# Shaping a minibinder against a Psychromonas histone acetyltransferase

A tryptophan, followed by an arginine, marks one strand of the site on this Psychromonas histone acetyltransferase. Nearby lie a tyrosine, a loop of consecutive aspartates and a lysine-bearing helix.

Target sequence: MLAADKPYRIVTYCCDYAVEVTDIFYAAVHSIDPKVYSLAQQSAWATLPINYRQWAKRLSVKKPFLLLIEEQVVGFMELDDDGHIDCAYVHPHFQQQGVGSLLLTYIINHAQGMGLPVLYVEASMLAKPLFEKFGFKIVRQQTAWRNGLAFVQYVMQRNISFKVKKGKYNA

Starting minibinder, 78 residues: MATSEELYLEIERLGRLPPLEAARLRRKYREHVELSDSPEEEERFAAFAQRILDVVREYGGDPERTAQRASELLSQPV

In silico complex, binder last:
């Protein structure tokens, strides 16, 4: 649970955050216990040196939601317009403090407002418990390959509560 | 070598990707068109699209296997 006396806010990405968001991705991946993902797997997933230009280009389209504590970005989560949750990372110093839960709560509420019927994600073994807590169900297990190294993923989905149907206006 | 556009259009013409995977590919192609500005990015996307086309051609009569194989490819970076 996030510390109760630390205010936070969730904002939509703008380019001023590009380096900070990119650094969180790399910090999170490279901090994983090597017994879970080997150093080779970490390097294959988050390849060094960091290509900040390519990340900034990607982020200008993905426009993740960012969680800020004392104006520092401490986590981010991406939602594509088809209900896909893509990148979801929390800064290592803020992990296991409810940051992922706050972001996912925000994402679910946002998706409901967009009228999306389903959310889906390819969760790592580490992320799977977070999504299960929020009612995502496993559809299947699959393998992602990067530089010849295998990564187990769980394809997970959650239906979103239906909304009252709005009338259609034909031209 | 076929371009990303040619490969994408052929996949769309065949119409054998299940709806979710087709929507995912359409989004990735749109992002490629909007963001790519180098020959290396074009080559990567074309190779990715070719792999999707191969899945469609080999498994396209079986929607579940097509979805499974395409989803694995769609879930990786381009």
């Amino acid at each position: 649970m996030l510390a109760a006396d630390k205010p936070y806010r969730i904002v939509t990405y703008c380019c001023d955050y590009a380096v900070e968001v990119t650094d969180i991705f790399y910090a999170a991946v490279h901090s994983i216990d090597p017994k879970v993902y080997s150093l080779a797997q970490q390097s294959a997933w988050a390849t060094l040196p960091i290509n900040y230009r390519q990340w900034a280009k990607r982020l200008s389209v993905k426009k993740p939601f960012l969680l800020l504590i004392e104006e520092q970005v401490v986590g981010f989560m991406e939602l594509d317009d088809d209900g896909h949750i893509d990148c979801a990372y929390v800064h290592p110093h803020f992990q296991q403090q409810g940051v992922g839960s706050l972001l996912l709560t925000y994402i679910i509420n946002h998706a409901q407002g967009m009228g999306l019927p389903v959310l889906y994600v390819e969760a790592s073994m580490l992320a799977k418990p977070l999504f299960e807590k929020f009612g995502f169900k496993i559809v299947r297990q699959q393998t992602a390959w990067r530089n010849g190294l295998a990564f187990v993923q769980y394809v997970m989905q959650r239906n979103i509560s239906f909304k009252v149907k709005k009338g259609k206006y034909n031209a | 070598m076929a371009t990303s556009e040619e490969l994408y259009l052929e996949i769309e013409r065949l119409g054998r990707l299940p709806p979710l995977e087709a929507a995912r590919l359409r989004r990735k192609y749109r992002e490629h068109v909007e963001l790519s500005d180098s020959p290396e990015e074009e080559e990567r996307f074309a190779a990715f699209a070719q792999r999707i086309l191969d899945v469609v051609r080999e498994y396209g009569g079986d929607p579940e296997r097509t979805a499974q194989r395409a989803s694995e490819l769609l879930s990786q970076p381009v």

Nothing here is measured in a laboratory: all structures and binding effects are computed. Each variant is built on, and compared with, the best design so far, called the parent sequence.

## The binder's tail and the target's acidic loop

The Q76Y variant is dropped, as it is predicted to bind worse. Gln76, in the binder's tail, only grazes target Thr143, Ala144 and Trp145. Tyrosine could in principle stack against a tryptophan, but this variant has no reliable bound arrangement to show it.

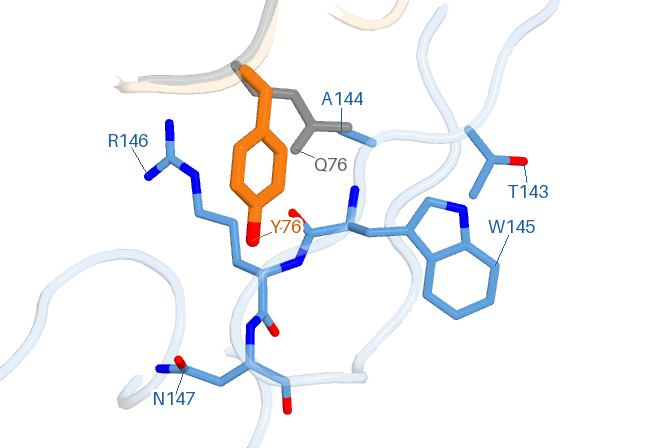
Q76Y overlaid on the earlier pose near target Thr143 to Asn147, with the old side chain gray, the new one orange and target residues blue. Throughout, dashed lines are the polar contacts of just the one model drawn; the description keeps to bonds found in a majority of the models.

Modelling R27N, E34F, A67Y and Q76Y together suggests poorer binding. Arg27, on binder helix 2, forms salt bridges with target Asp80 and Asp82, which neutral asparagine cannot do. The other replaced residues lie at the interface's fringe. The placement becomes uncertain, and no single replacement can be blamed.

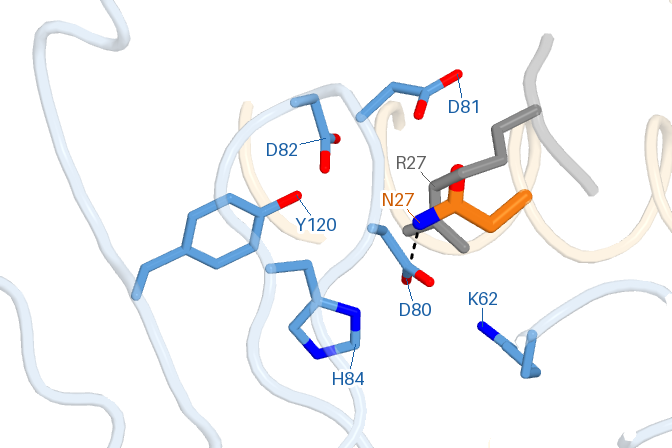
R27N near target Lys62, Asp80 to Asp82, His84 and Tyr120.

The A67S variant's predicted affinity decreases. Ala67, on binder helix 4, just brushes target Arg140, so its contacts do not explain why the binder no longer docks convincingly. Serine's weaker preference for helices may contribute.

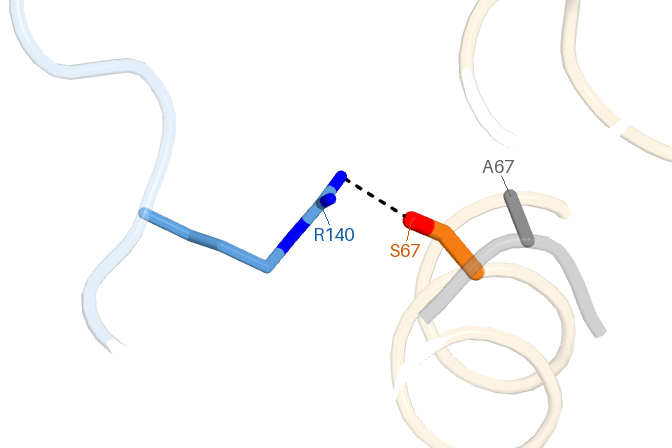
A67S beside target Arg140.

The variant with R27K and E41I behaves as a compromised binder in the prediction, with no dependable pose. Lysine keeps the charge facing the target's aspartates but lacks arginine's broad hydrogen-bonding head. Isoleucine removes the salt bridge from Glu41, on binder helix 3, to target Lys57. Either could matter.

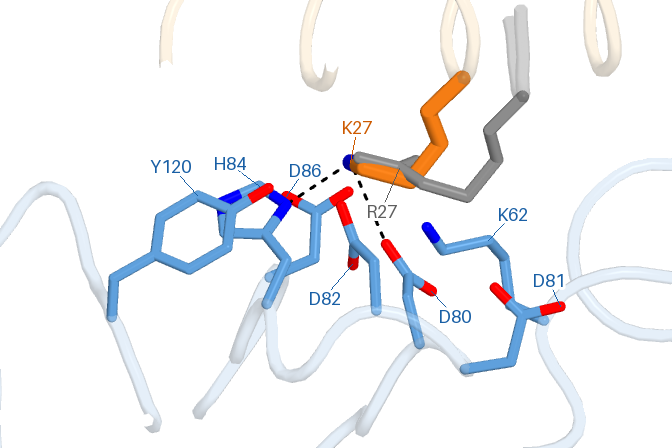
R27K near target Lys62, Asp80 to Asp82, His84 and Asp86.

R27L alone produces weaker predicted binding and an unresolved placement. Leucine offers only hydrocarbon to target Asp80 and Asp82. Their attraction to binder Arg27 apparently outweighs any repulsion from nearby target Lys62.

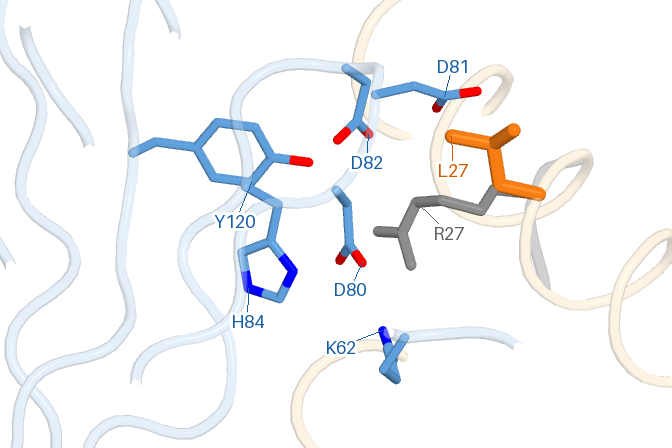
R27L overlaid on the earlier pose near target Lys62 and Asp80 to Asp82.

For the variant combining R24Q, R27F, L35K and P77F, computed affinity declines and the pose is uncertain. The binder gives up the charges with which Arg24 and Arg27 pair with target Glu122 and the aspartates. Lysine replaces the leucine lying against target Lys57 and Val61, and phenylalanine the proline against Arg146. These effects cannot be separated.

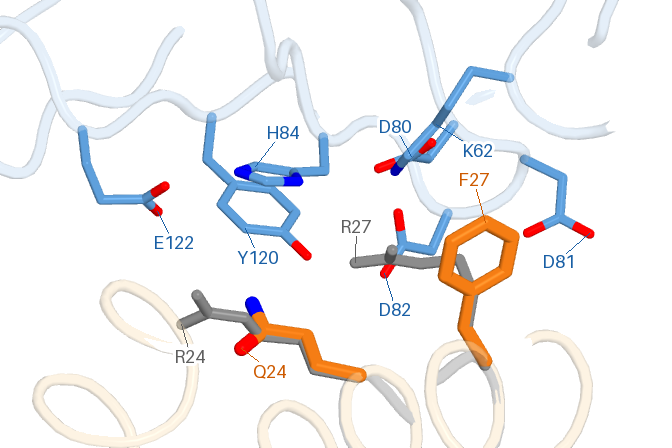
R27F and R24Q overlaid on the earlier pose near target Asp80 to Asp82, Tyr120 and Glu122.

The P77Q variant is predicted to bind better and becomes the parent sequence. Binder Gln77 rests against target Arg146, as proline does, and adds a backbone-to-backbone hydrogen bond with Trp145. Proline has no amide hydrogen and restricts the chain, so the gain may come from freeing the backbone. It arrives even though binder Ser71 loses its hydrogen bond to target Arg140 and Glu72 leaves target Gln142.

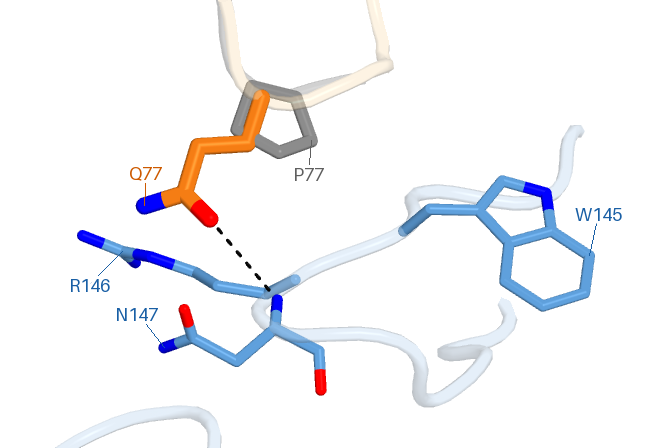
P77Q beside target Trp145, Arg146 and Asn147, with the old binder overlaid on the new pose.

## Helix 2 across the target's strands and helix

Modelling A23L, R24V, E34V and Q76I together suggests much poorer binding, without a credible pose. Binder Arg24 lies against target Tyr120 and forms a salt bridge with Glu122, while the other replaced residues make only glancing contact. Losing that bridge is a plausible cause, though not an isolated one.

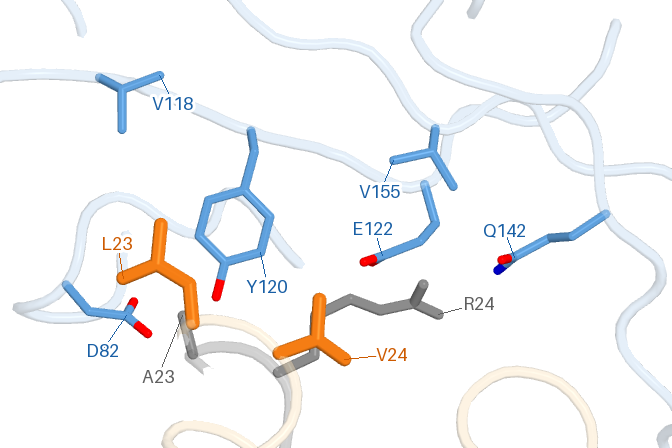
R24V and A23L near target Asp82, Tyr120 and Glu122.

With L20R and L35F, predicted affinity increases, and both replacements are carried forward. Binder Arg20 keeps leucine's contact with target Tyr120 and extends to hydrogen-bond with Gln157. Binder Phe35 covers target Val61 as well as Lys57, whereas the parent's leucine reaches only Lys57.

The whole binder also shifts. Its Arg27 trades target His84 for a salt bridge with Asp81, its Arg24 moves from Tyr120 to His84, and its Gln68 settles against target Arg140. This variant alone cannot apportion the credit.

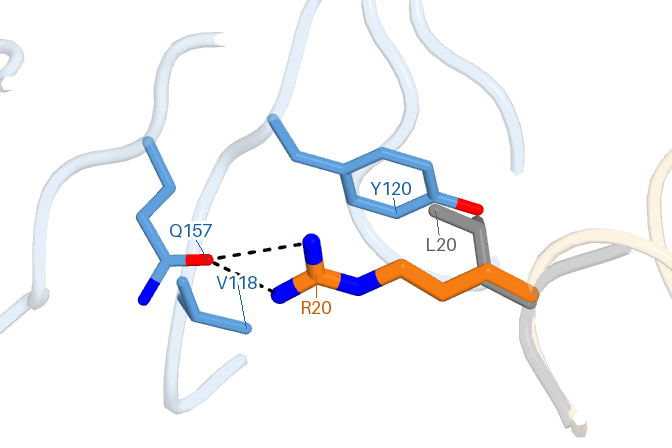
L20R near target Val118, Tyr120 and Gln157, with the old binder overlaid on the new pose.

Variant R30E behaves as an improved binder in the prediction and is kept. Neither residue at this helix 2 position touches the target consistently, so contacts do not explain the gain. Altered charge balance within the arginine-rich helix is one possibility.

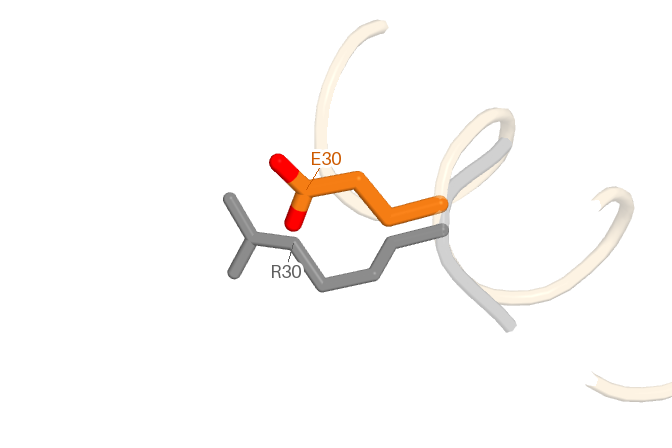
R30E, with no target residue close enough to draw.

The reversion R20L produces far weaker predicted binding and no trustworthy pose. Leucine can lie against target Tyr120, as in the starting design, but cannot hydrogen-bond to Gln157. The shifted arrangement seems to depend on arginine's reach and polar tip.

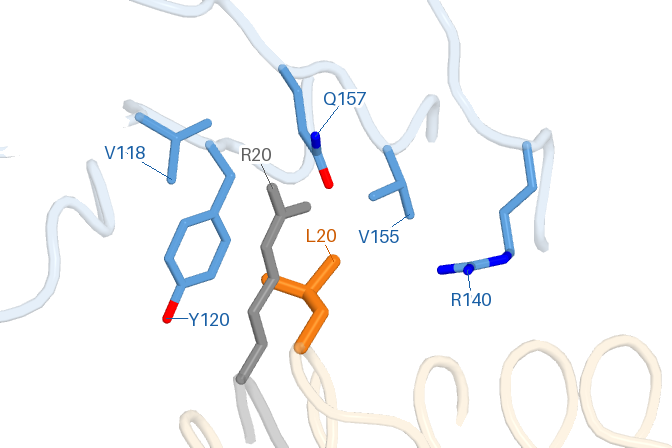
R20L near target Val118, Tyr120, Val155 and Gln157.

For the F35L variant, computed affinity declines. Binder Leu35 retains the backbone hydrogen bond and packing with target Lys57 but loses Val61. The larger ring probably spans this stretch of target helix better, so both Phe35 and Arg20 appear to contribute to the parent sequence.

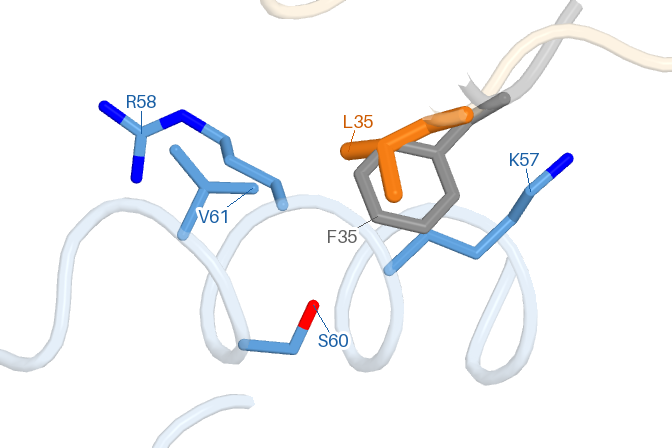
F35L beside target Lys57, Arg58, Ser60 and Val61.

The variant with R20W, A23R, D37E and Q77F is dropped, with far worse predicted binding and an uncertain placement. Tryptophan displaces the binder arginine that reaches target Gln157, and a long arginine replaces the alanine near target Asp82. Glutamate lengthens the loop residue paired with target Arg53 and Lys57, while phenylalanine adds bulk by Arg146. Losing Arg20 is a reasonable suspect, but any of these could contribute.

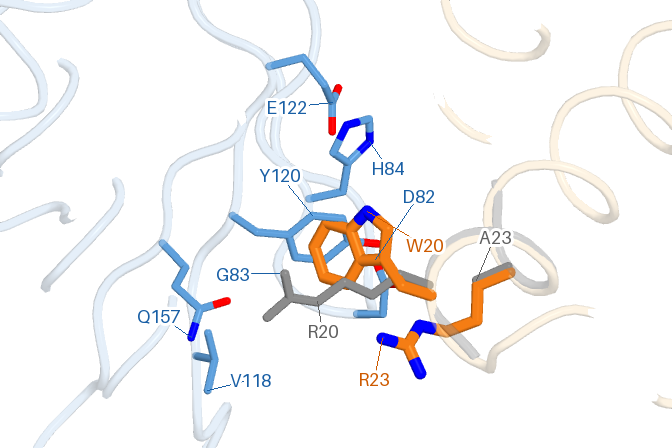
R20W and A23R overlaid on the earlier pose near target Asp82, His84, Tyr120 and Gln157.

## Helix 4 against the target's strands

Modelling E72A suggests much poorer binding. In the current parent sequence, Glu72 lies against target Gln142 and hydrogen-bonds to the backbone of Thr143. Alanine is too short and nonpolar to take over, and no reliable pose emerges.

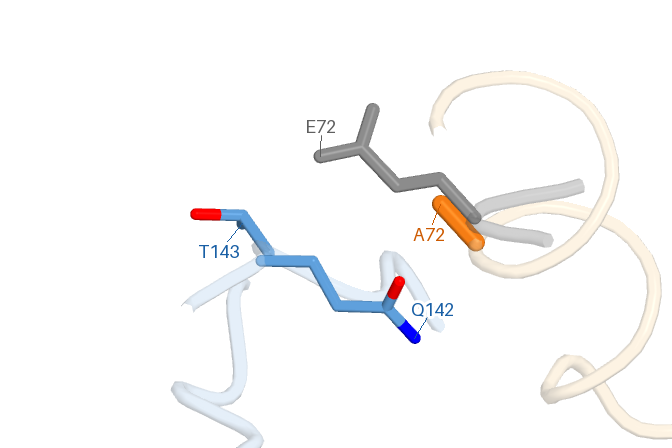
E72A beside target Gln142 and Thr143.

The S75V variant's predicted affinity decreases sharply. Binder Ser75 hydrogen-bonds to target Gln142 and Gln153. Valine instead presses against target Glu122 and Ala144, and binder Arg24 loses its packing on Glu122. Nonpolar contact seems a poor exchange for a hydroxyl in this polar niche.

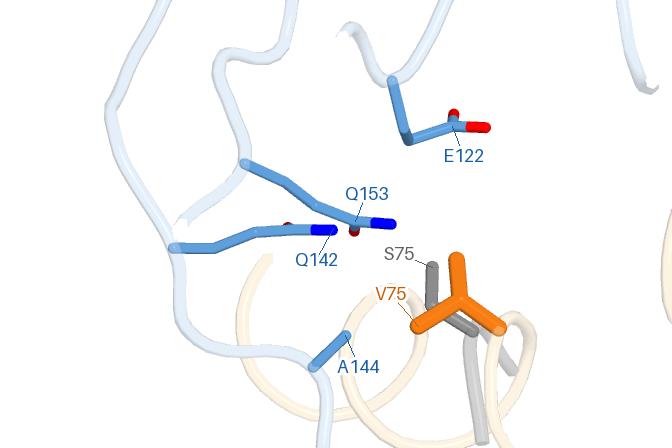
S75V among target Glu122, Gln142, Ala144 and Gln153.

Variant E72Q behaves as a severely compromised binder in the prediction. Glutamine touches target Thr143 but loses the backbone hydrogen bond and the contact with Gln142, and binder Arg24 again stops packing against target Glu122. Since alanine and the similarly sized glutamine both fare badly, the carboxylate itself probably matters.

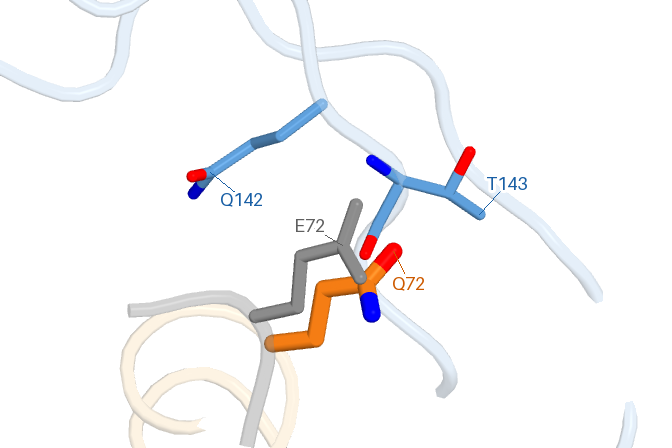
E72Q beside target Gln142 and Thr143.

## The periphery of the interface

Together, S4A, P19E, E41Q and Y59D produce tighter predicted binding and are kept. None of the replaced residues, spread over binder helices 1 to 3, holds a steady target contact in the parent sequence, including Glu41 by this stage. Afterwards, only Gln41 brushes target Gln54. Contacts therefore do not explain the gain, which might reflect the binder's fold or overall charge.

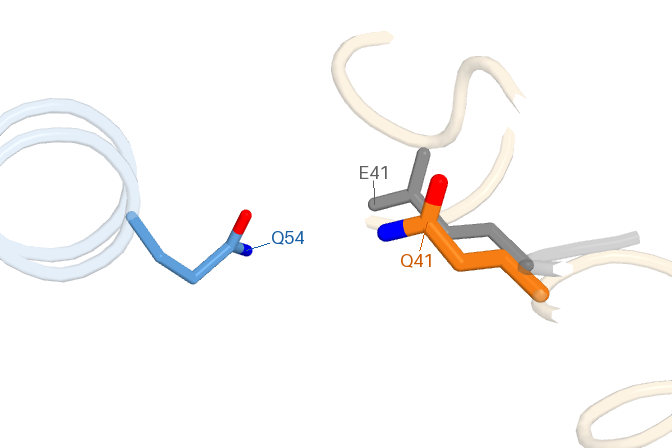
E41Q near target Gln54.

## What this target wants from a binder

The best design carries S4A, P19E, L20R, R30E, L35F, E41Q, Y59D and P77Q. It is predicted to bind far better than the starting design, with a confidently modelled interface.

Final sequence: MATAEELYLEIERLGRLPEREAARLRRKYEEHVEFSDSPEQEERFAAFAQRILDVVREDGGDPERTAQRASELLSQQV

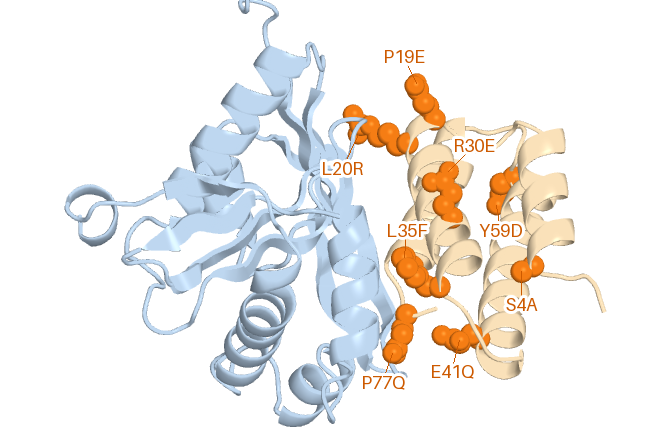
The final complex, with the target pale blue, the binder pale orange and side chains that differ from the start as orange spheres.

On binder helix 2, the predictions favor Arg20 lying against target Tyr120 and reaching Gln157, Arg27 facing target Asp80 to Asp82, and an aromatic Phe35 across target Lys57 and Val61. Binder Arg24 pairs with target Glu122 and binder Asp37 with target Lys57, although neither is tested alone.

On helix 4, they favor a carboxylate at position 72 for the backbone of target Thr143, and a small hydroxyl at 75 for target Gln142 and Gln153. In the tail, glutamine is preferred to proline at 77, beside target Arg146.

The predictions argue against swapping binder Arg20, Arg27 or Ser75 for nonpolar residues, neutralizing Glu72, shrinking Phe35, or introducing serine at 67 or tyrosine at 76. Overall, they favor well-placed charges and hydrogen bonds, with hydrophobic bulk where the target offers a matching surface, as at Val61.